# Nanobody recognition of a four-helix bundle copper-binding protein

The target is a four-helix bundle copper-binding protein from Cytophagales.

Target sequence: MRTQDKELIRKLADCAAACHACAVACLEEENVKKMAECIRLDLDCSSSCENAIGYVSRGSRYVNEIVKQCSVISKACEEECRKHDSDHCQACADACHACHQACEAFV

Starting nanobody, numbered sequentially along the chain: EVQLVESGGGLVQPGGSLTLSCAASGFTVSIYLMAWYRQAPGKKRELVAYIYTDGTIDYMKSVKGRFTISRDNAKNSVYLQMNSLRAEDTAVYYCAAIEFARAKRYWGQGTLVTVSS

Predicted starting complex, target first:
Amino acid sequence: MRTQDKELIRKLADCAAACHACAVACLEEENVKKMAECIRLDLDCSSSCENAIGYVSRGSRYVNEIVKQCSVISKACEEECRKHDSDHCQACADACHACHQACEAFV
Amino acid sequence: EVQLVESGGGLVQPGGSLTLSCAASGFTVSIYLMAWYRQAPGKKRELVAYIYTDGTIDYMKSVKGRFTISRDNAKNSVYLQMNSLRAEDTAVYYCAAIEFARAKRYWGQGTLVTVSS
Repeated sequence: MRTQDKELIRKLADCAAACHACAVACLEEENVKKMAECIRLDLDCSSSCENAIGYVSRGSRYVNEIVKQCSVISKACEEECRKHDSDHCQACADACHACHQACEAFV
Repeated sequence: EVQLVESGGGLVQPGGSLTLSCAASGFTVSIYLMAWYRQAPGKKRELVAYIYTDGTIDYMKSVKGRFTISRDNAKNSVYLQMNSLRAEDTAVYYCAAIEFARAKRYWGQGTLVTVSS
């Protein structure tokens, strides 16, 4: 496995974890409905990141397409999380930013 | 207990340089994403620079080429070298540690940088 693959896998894993943690923290807020779009994108982003790890690890012929999709979703998740002042949203946005950049550097 | 203590702020002329330091205790700086943020009067706190656990670095556009973030694992410290300072860089600078697994950020007290002629 190439060094570039290991670096991307690490960022994907951190982003998936941050998105799961953020989604649960959003569900615990008093106004959960305000957080609905953030939760949706957290779930999409975590799933995309977990899936991308497998494609990178296998060296799939489709890896670039999957990583590009993950780049799009992580950017959208970052942008949504930045709208909310809570620490969990901002920390998740940081993880999504790093993941987006790693995806863009990979493809 | 996670603690971050910033130092090195002060008054400097435009074009000058400063080095900010962030001493960490209660955790090892290599295991979290470490960052510098800044907050100018009346504005929201904004990201300046990251250093990721693998050493990958990113900067906001306005400081790229002028600021350098670094990490010294032996001293458990993070630094921000600021060169070619401008009045717009005037802000309180905060060190942050980001724990992705809990979606949590830890902050220092901040150190004031004033760039004034």

All structures and binding effects described here are computed predictions, and experiments might show something different.

## L33F, I98V and A103V

Combining L33F in CDR1 with I98V and A103V in CDR3 makes the modelled interaction stronger. Binder positions 33 and 98 keep their target partners, D94 and A91 respectively. At 103, alanine reaches only target A21 and H88, whereas valine also meets A18, C22 and A91. Its branched side chain plausibly fills this largely nonpolar patch better, although no mutation can be credited alone. This variant becomes the running best.

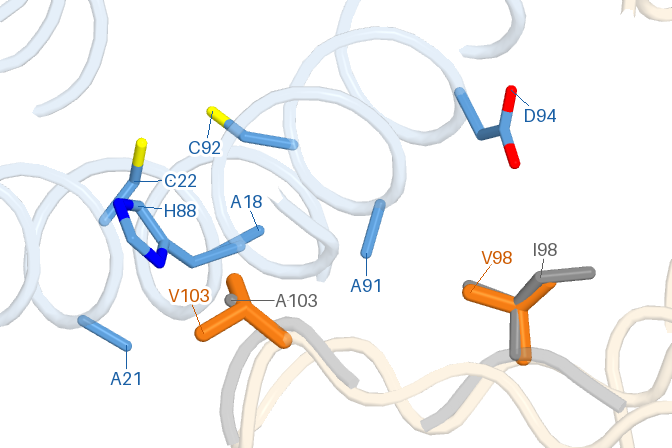
A103V and I98V near target A18, A21, C22, H88 and A91, with old side chains gray, new ones orange and target residues blue. In every panel, a dashed line is a polar contact in that particular model; a bond that most other predictions lack is treated as absent in the text.

## Y50E and T56F

With Y50E and T56F in CDR2, the modelled interaction gets much weaker. In the running best, binder Y50 lies against target H97 and A98, and binder T56 hydrogen-bonds to target K11. The variant cannot be placed reliably, so its contacts are unknown. Replacing a ring with a charge, or giving up the threonine hydroxyl, could be responsible.

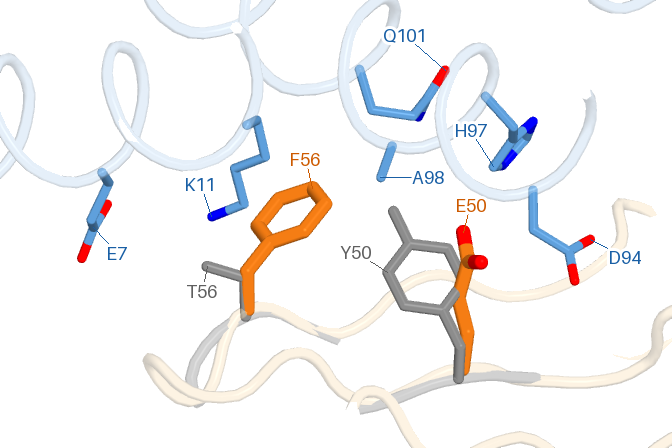
T56F and Y50E superimposed on the earlier pose, near target K11, H97 and A98.

## D54T and D58F

The CDR2 pair D54T and D58F weakens the modelled interaction. Binder D54 forms a salt bridge with target K11 while sitting near the like-charged E7; threonine exchanges both for a hydrogen bond to E7. At binder position 58, phenylalanine still touches target H97 and Q101 but loses aspartate's hydrogen bonds to them. A salt bridge from binder K44 to target D85 also disappears. The lost polar pairings seem to outweigh the relief from repulsion.

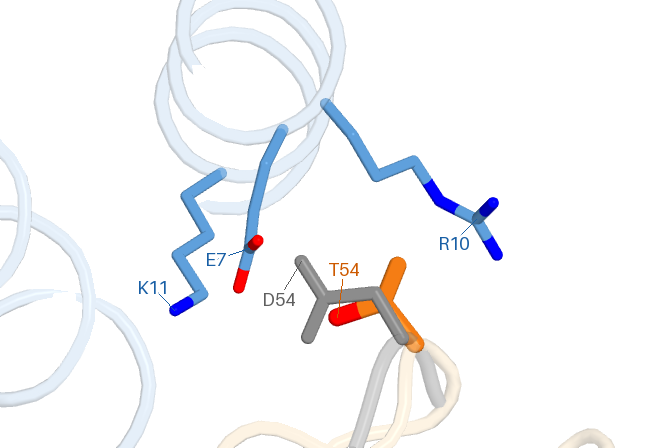
D54T beside target E7, R10 and K11.

## R105T

R105T in CDR3 leaves the modelled interaction essentially unchanged. Arginine makes a salt bridge with target D87 and rests against Q90 and A91, while the shorter threonine only grazes D87 and A91. Binder W107 gains a hydrogen bond to target D87, which may compensate. The salt bridge appears dispensable, but the mutation is not kept.

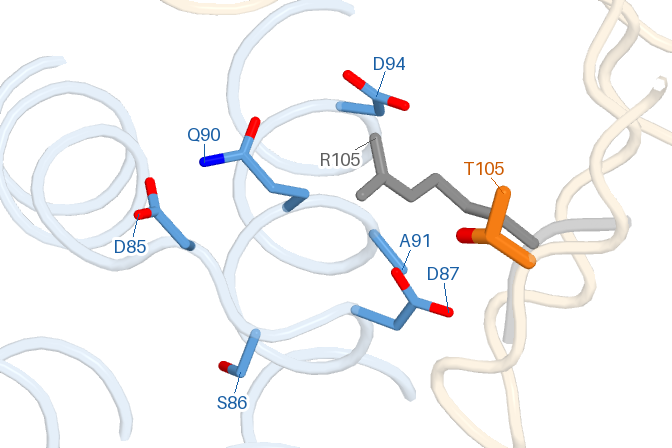
R105T near target D87, Q90 and A91.

## D54G and V103P

The modelled interaction becomes far weaker with D54G in CDR2 and V103P in CDR3. No dependable complex emerges. Glycine removes the carboxylate that pairs with target K11, and proline constrains the backbone where valine fits among target A18, A21, C22, H88 and A91. Either could upset the fit.

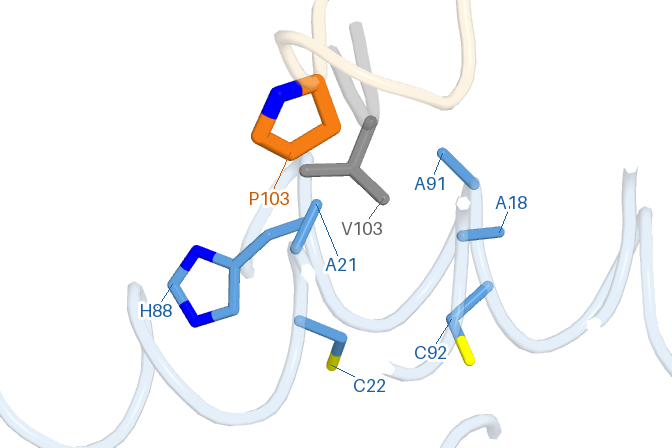
V103P among target A18, A21, C22, H88 and A91.

## A101G

On its own, A101G in CDR3 makes the modelled interaction much weaker. The alanine only brushes target A17 and A21, so its contacts do not explain why the binder's placement becomes uncertain. One possibility is that glycine, with its greater backbone freedom, loosens the loop carrying binder F100 and V103.

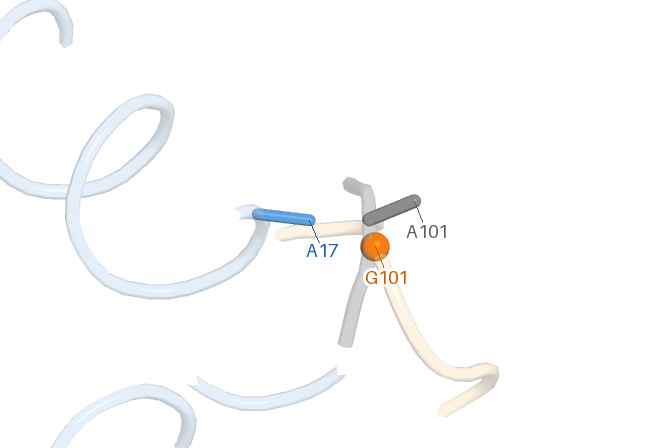
A101G next to target A17.

## D58T and K104I

Pairing D58T in CDR2 with K104I in CDR3 greatly weakens the modelled interaction. Beforehand, binder D58 hydrogen-bonds to target H97 and Q101, and binder K104 hardly reaches target A91. The variant has no trustworthy pose. Loss of the carboxylate's hydrogen bonds is a plausible cause, though the branched isoleucine could also disturb CDR3.

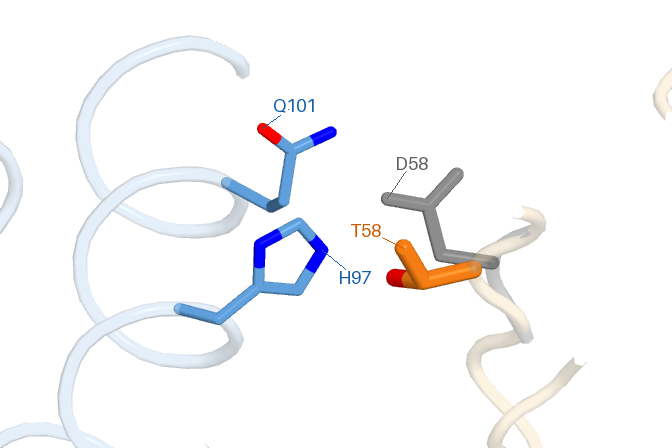
D58T overlaid on the earlier pose, beside target H97 and Q101.

## Y50M

The single CDR2 mutation Y50M gives a far weaker modelled interaction. Tyrosine offers target H97 and A98 a broad, rigid surface, and with methionine the binding geometry is unresolved. A flexible hydrophobic chain is apparently no substitute, suggesting that the ring, its hydroxyl or both matter.

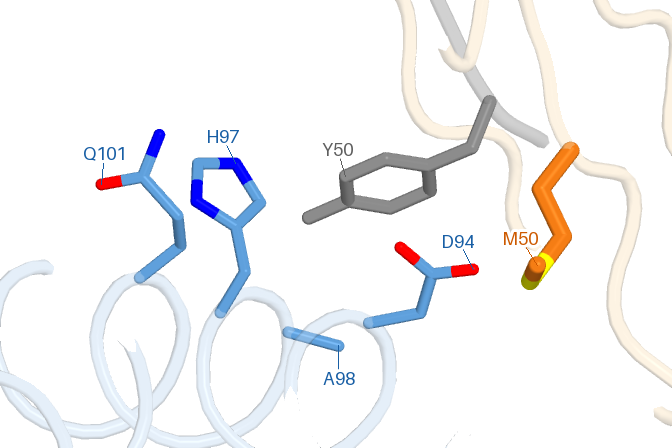
Y50M facing target D94, H97, A98 and Q101.

## I31S and R105S

With I31S in CDR1 and R105S in CDR3, the modelled interaction gets stronger. Binder position 31 has no lasting target contact before or after. Serine at 105 gives up the salt bridge and only skims target D87 and A91, while binder V103 gains a contact with target C92. These contacts do not readily explain the gain, and the share of each mutation is unknown. Both enter the running best.

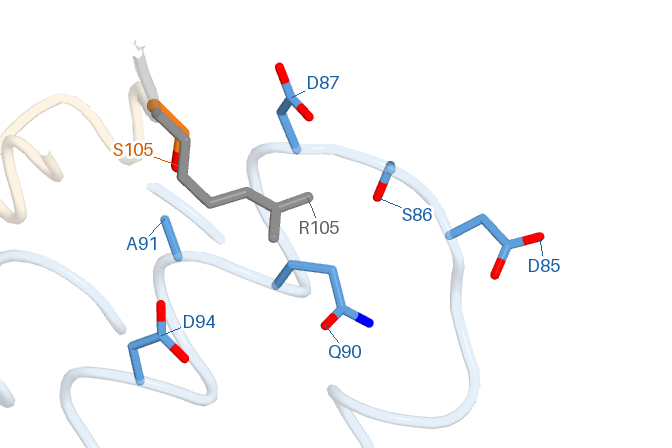
R105S near target D87, Q90 and A91.

## Y50Q and Y52W

Changing both CDR2 tyrosines, through Y50Q and Y52W, leaves the modelled interaction much weaker. Binder Y52 ordinarily lies against target R10, K11, D14 and A98 and hydrogen-bonds to D14. Tryptophan is bulkier and lacks the hydroxyl, while glutamine at 50 removes the ring beside target H97. Either may account for the lack of a settled pose.

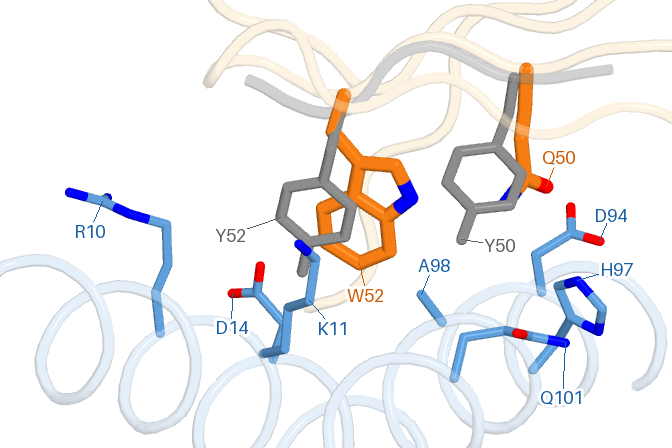
Y52W and Y50Q with target R10, K11, D14, H97 and A98.

## F100P and S105H

F100P and S105H, both in CDR3, sharply weaken the modelled interaction. Binder F100 spans target D14, D94 and A95, whereas binder S105 makes only marginal contact. The variant's own contacts are uncertain. Proline is the likelier cause, since it removes the ring and restricts the loop, but histidine cannot be excluded.

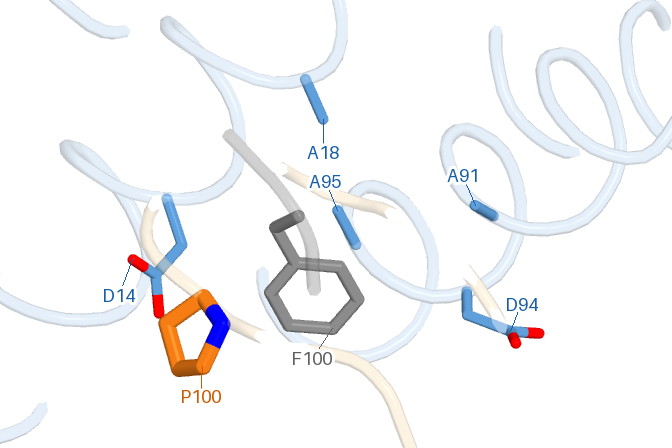
F100P mapped onto the earlier pose, near target D14, D94 and A95.

## F33D and Y52A

A far weaker modelled interaction follows from F33D in CDR1 and Y52A in CDR2. Binder F33 rests on target D94, so aspartate there could bring two negative charges together. Alanine at 52 removes both the ring that meets target R10 and K11 and the hydroxyl that bonds to D14. These remain inferences, as the variant yields no reliable structure of the complex.

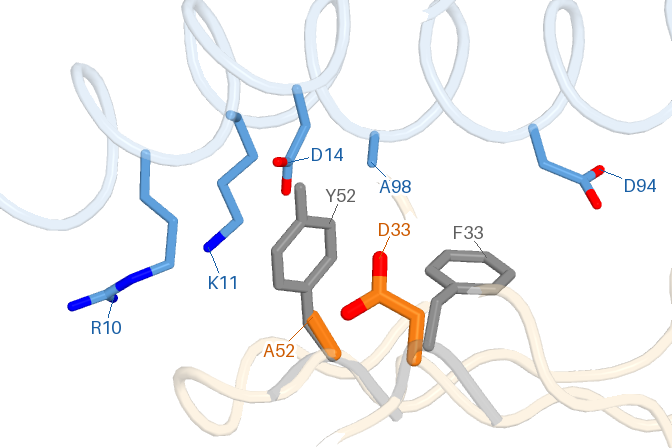
Y52A and F33D set on the earlier pose, with target R10, K11, D14 and D94.

## Y50F, Y52F and K104R

The modelled interaction gets much weaker with Y50F and Y52F in CDR2 plus K104R in CDR3. Both rings and the positive charge survive, yet the binder no longer has a well-defined position. Losing the hydrogen bond from binder Y52 to target D14 is a reasonable explanation, though the other two mutations may contribute. Even conservative replacements can remove a useful polar atom.

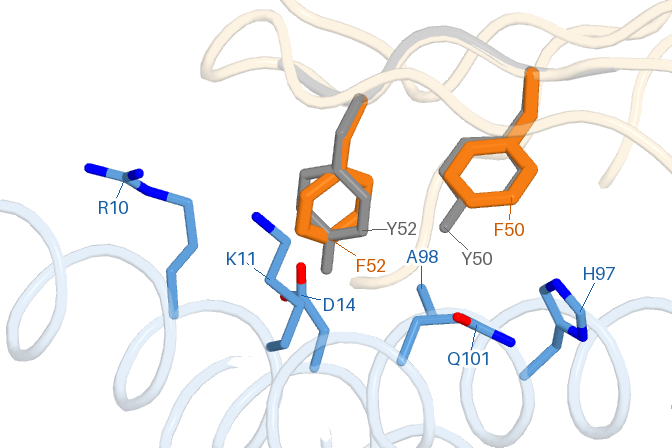
Y52F and Y50F superimposed on the earlier pose, near target K11, D14, H97 and A98.

## T53E, F100N and V103Y

Together, T53E in CDR2 and F100N and V103Y in CDR3 make the modelled interaction far weaker. Binder T53 has only a glancing contact with target R10, but the other two positions are closely engaged. Asparagine at 100 offers less nonpolar surface to target A95, and tyrosine may be too large for valine's site around target C22 and C92. No credible pose is available to distinguish these effects.

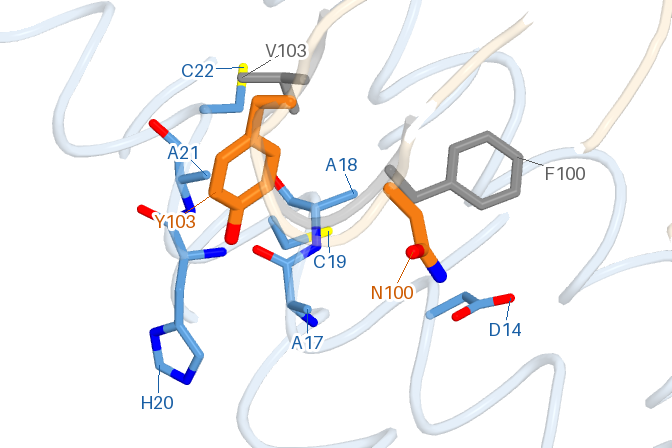
V103Y and F100N overlaid on the earlier pose, by target D14, A18, A21 and C22.

## F100L and A101Q

The neighboring CDR3 mutations F100L and A101Q strengthen the modelled interaction. Leucine retains contact with target D94 and A95, though in this variant it loses D14. Glutamine, reaching farther than alanine, lies along target D14 and A17 and hydrogen-bonds to D14. Elsewhere, binder L47 meets target R82, and binder S105 and W107 engage target D87. The pair may divide the work, with leucine supplying nonpolar surface and the amide satisfying a carboxylate. Both are carried forward.

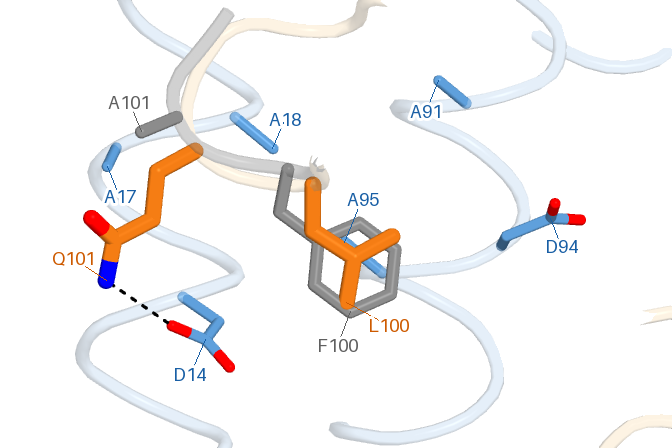
F100L and A101Q against target D14, A17, D94 and A95.

## S105M

S105M in CDR3 makes the modelled interaction stronger. Serine touches only target D87, while methionine extends across D87, Q90 and A91. Its long, uncharged side chain covers residues that arginine once reached, and the added packing probably explains the gain. This variant becomes the running best.

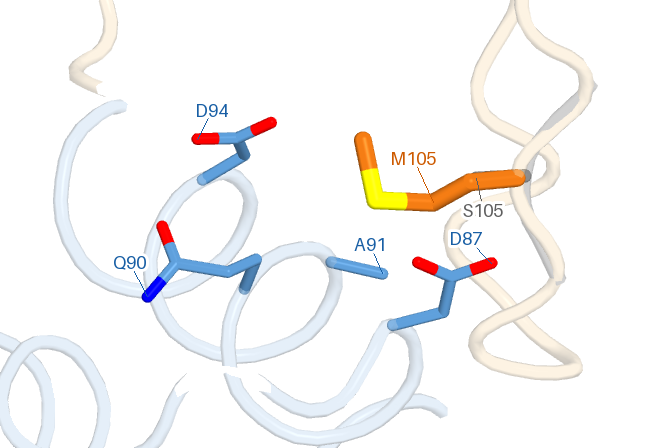
S105M alongside target D87, Q90 and A91.

## V103A

Restoring alanine in CDR3 through V103A leaves the modelled interaction about the same. The smaller side chain keeps target A21 and H88 but loses A18, C22, A91 and C92, and binder M105 loses target Q90. The contacts do not explain this tolerance, which cautions against crediting valine for the earlier gain from L33F, I98V and A103V. The running best retains valine.

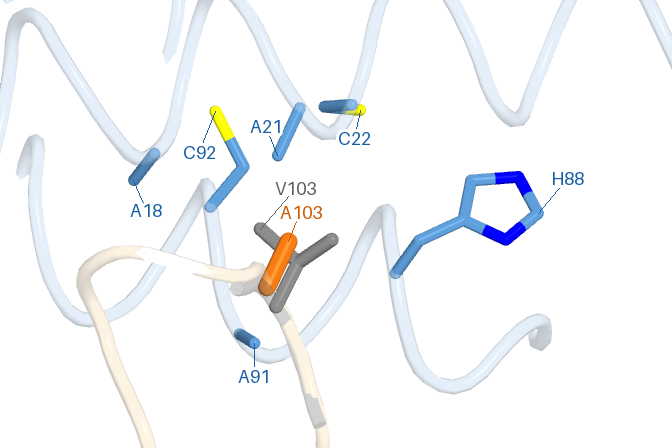
V103A among target A18, A21, C22, H88, A91 and C92.

## D54S, V98T and L100N

With D54S in CDR2 and V98T and L100N in CDR3, the modelled interaction is much weaker. Serine cannot form the salt bridge to target K11. The other mutations put polar groups where binder V98 meets target A91 and where binder L100 now meets target D14, D94 and A95. The variant's placement is unreliable, and lost charge pairing and poorer packing could both contribute.

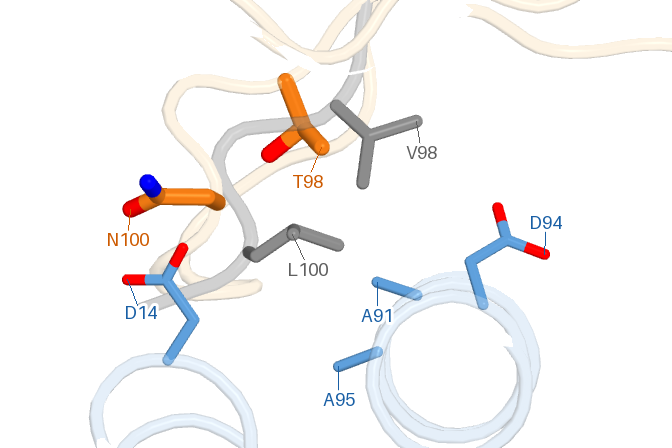
L100N and V98T placed on the earlier pose, near target D14, A91, D94 and A95.

## D54P

D54P in CDR2 greatly weakens the modelled interaction. Proline makes no persistent target contact, so the salt bridge to target K11 vanishes along with the unfavorable approach to E7. Every variant that replaces binder D54 fares worse, consistent with a useful salt bridge, although proline may also distort the loop.

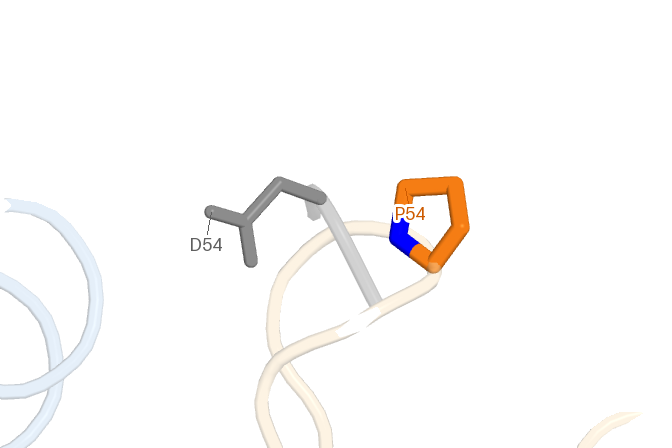
D54P with the earlier binder superimposed on the new pose and no target residue near enough to be drawn.

## The resulting design

The best design overall is the S105M variant, which differs from the start by I31S, L33F, I98V, F100L, A101Q, A103V and R105M. Its modelled interaction is far stronger than that of the starting nanobody, and its interface is predicted with confidence.

Final sequence: EVQLVESGGGLVQPGGSLTLSCAASGFTVSSYFMAWYRQAPGKKRELVAYIYTDGTIDYMKSVKGRFTISRDNAKNSVYLQMNSLRAEDTAVYYCAAVELQRVKMYWGQGTLVTVSS

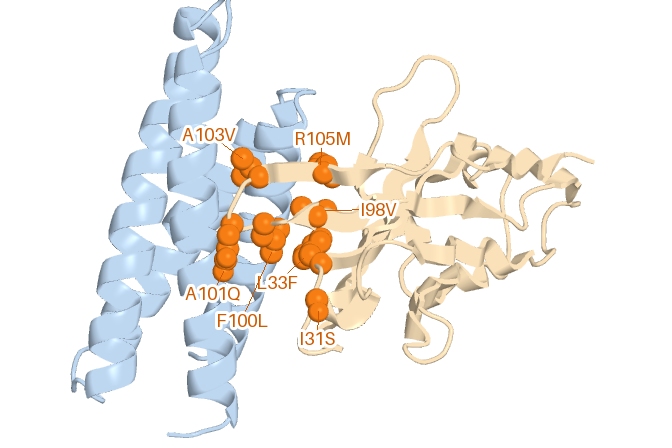
The whole final complex, with the target pale blue, the binder pale orange and side chains that differ from the start as orange spheres.

## What this target wants from a binder

In CDR2, the predictions favor tyrosines at 50 and 52, the first against target H97 and A98 and the second hydrogen-bonded to target D14. Polar partners surround them: binder D54 and T56 for target K11, and binder D58 for target H97. Single mutations support the choices at 50 and 54, while the others rest on combined changes.

In CDR3, the predictions favor nonpolar side chains against the target's helices: valine at 98, leucine at 100, valine or alanine at 103, and methionine at 105, where a positive charge appears unnecessary. Glutamine at binder position 101, introduced together with the leucine, gives target D14 another hydrogen-bond partner. Binder F33 covers target D94, and the framework adds polar links from Y37 to target R82 and D94, from K44 to target D85, and from W107 to target D87.

The predictions disfavor methionine at binder position 50, proline at 54 and glycine at 101. With less certainty about individual causes, they also argue against removing the CDR2 hydroxyls or carboxylates, placing an acid at 33, and introducing asparagine or proline at 100 or tyrosine or proline at 103.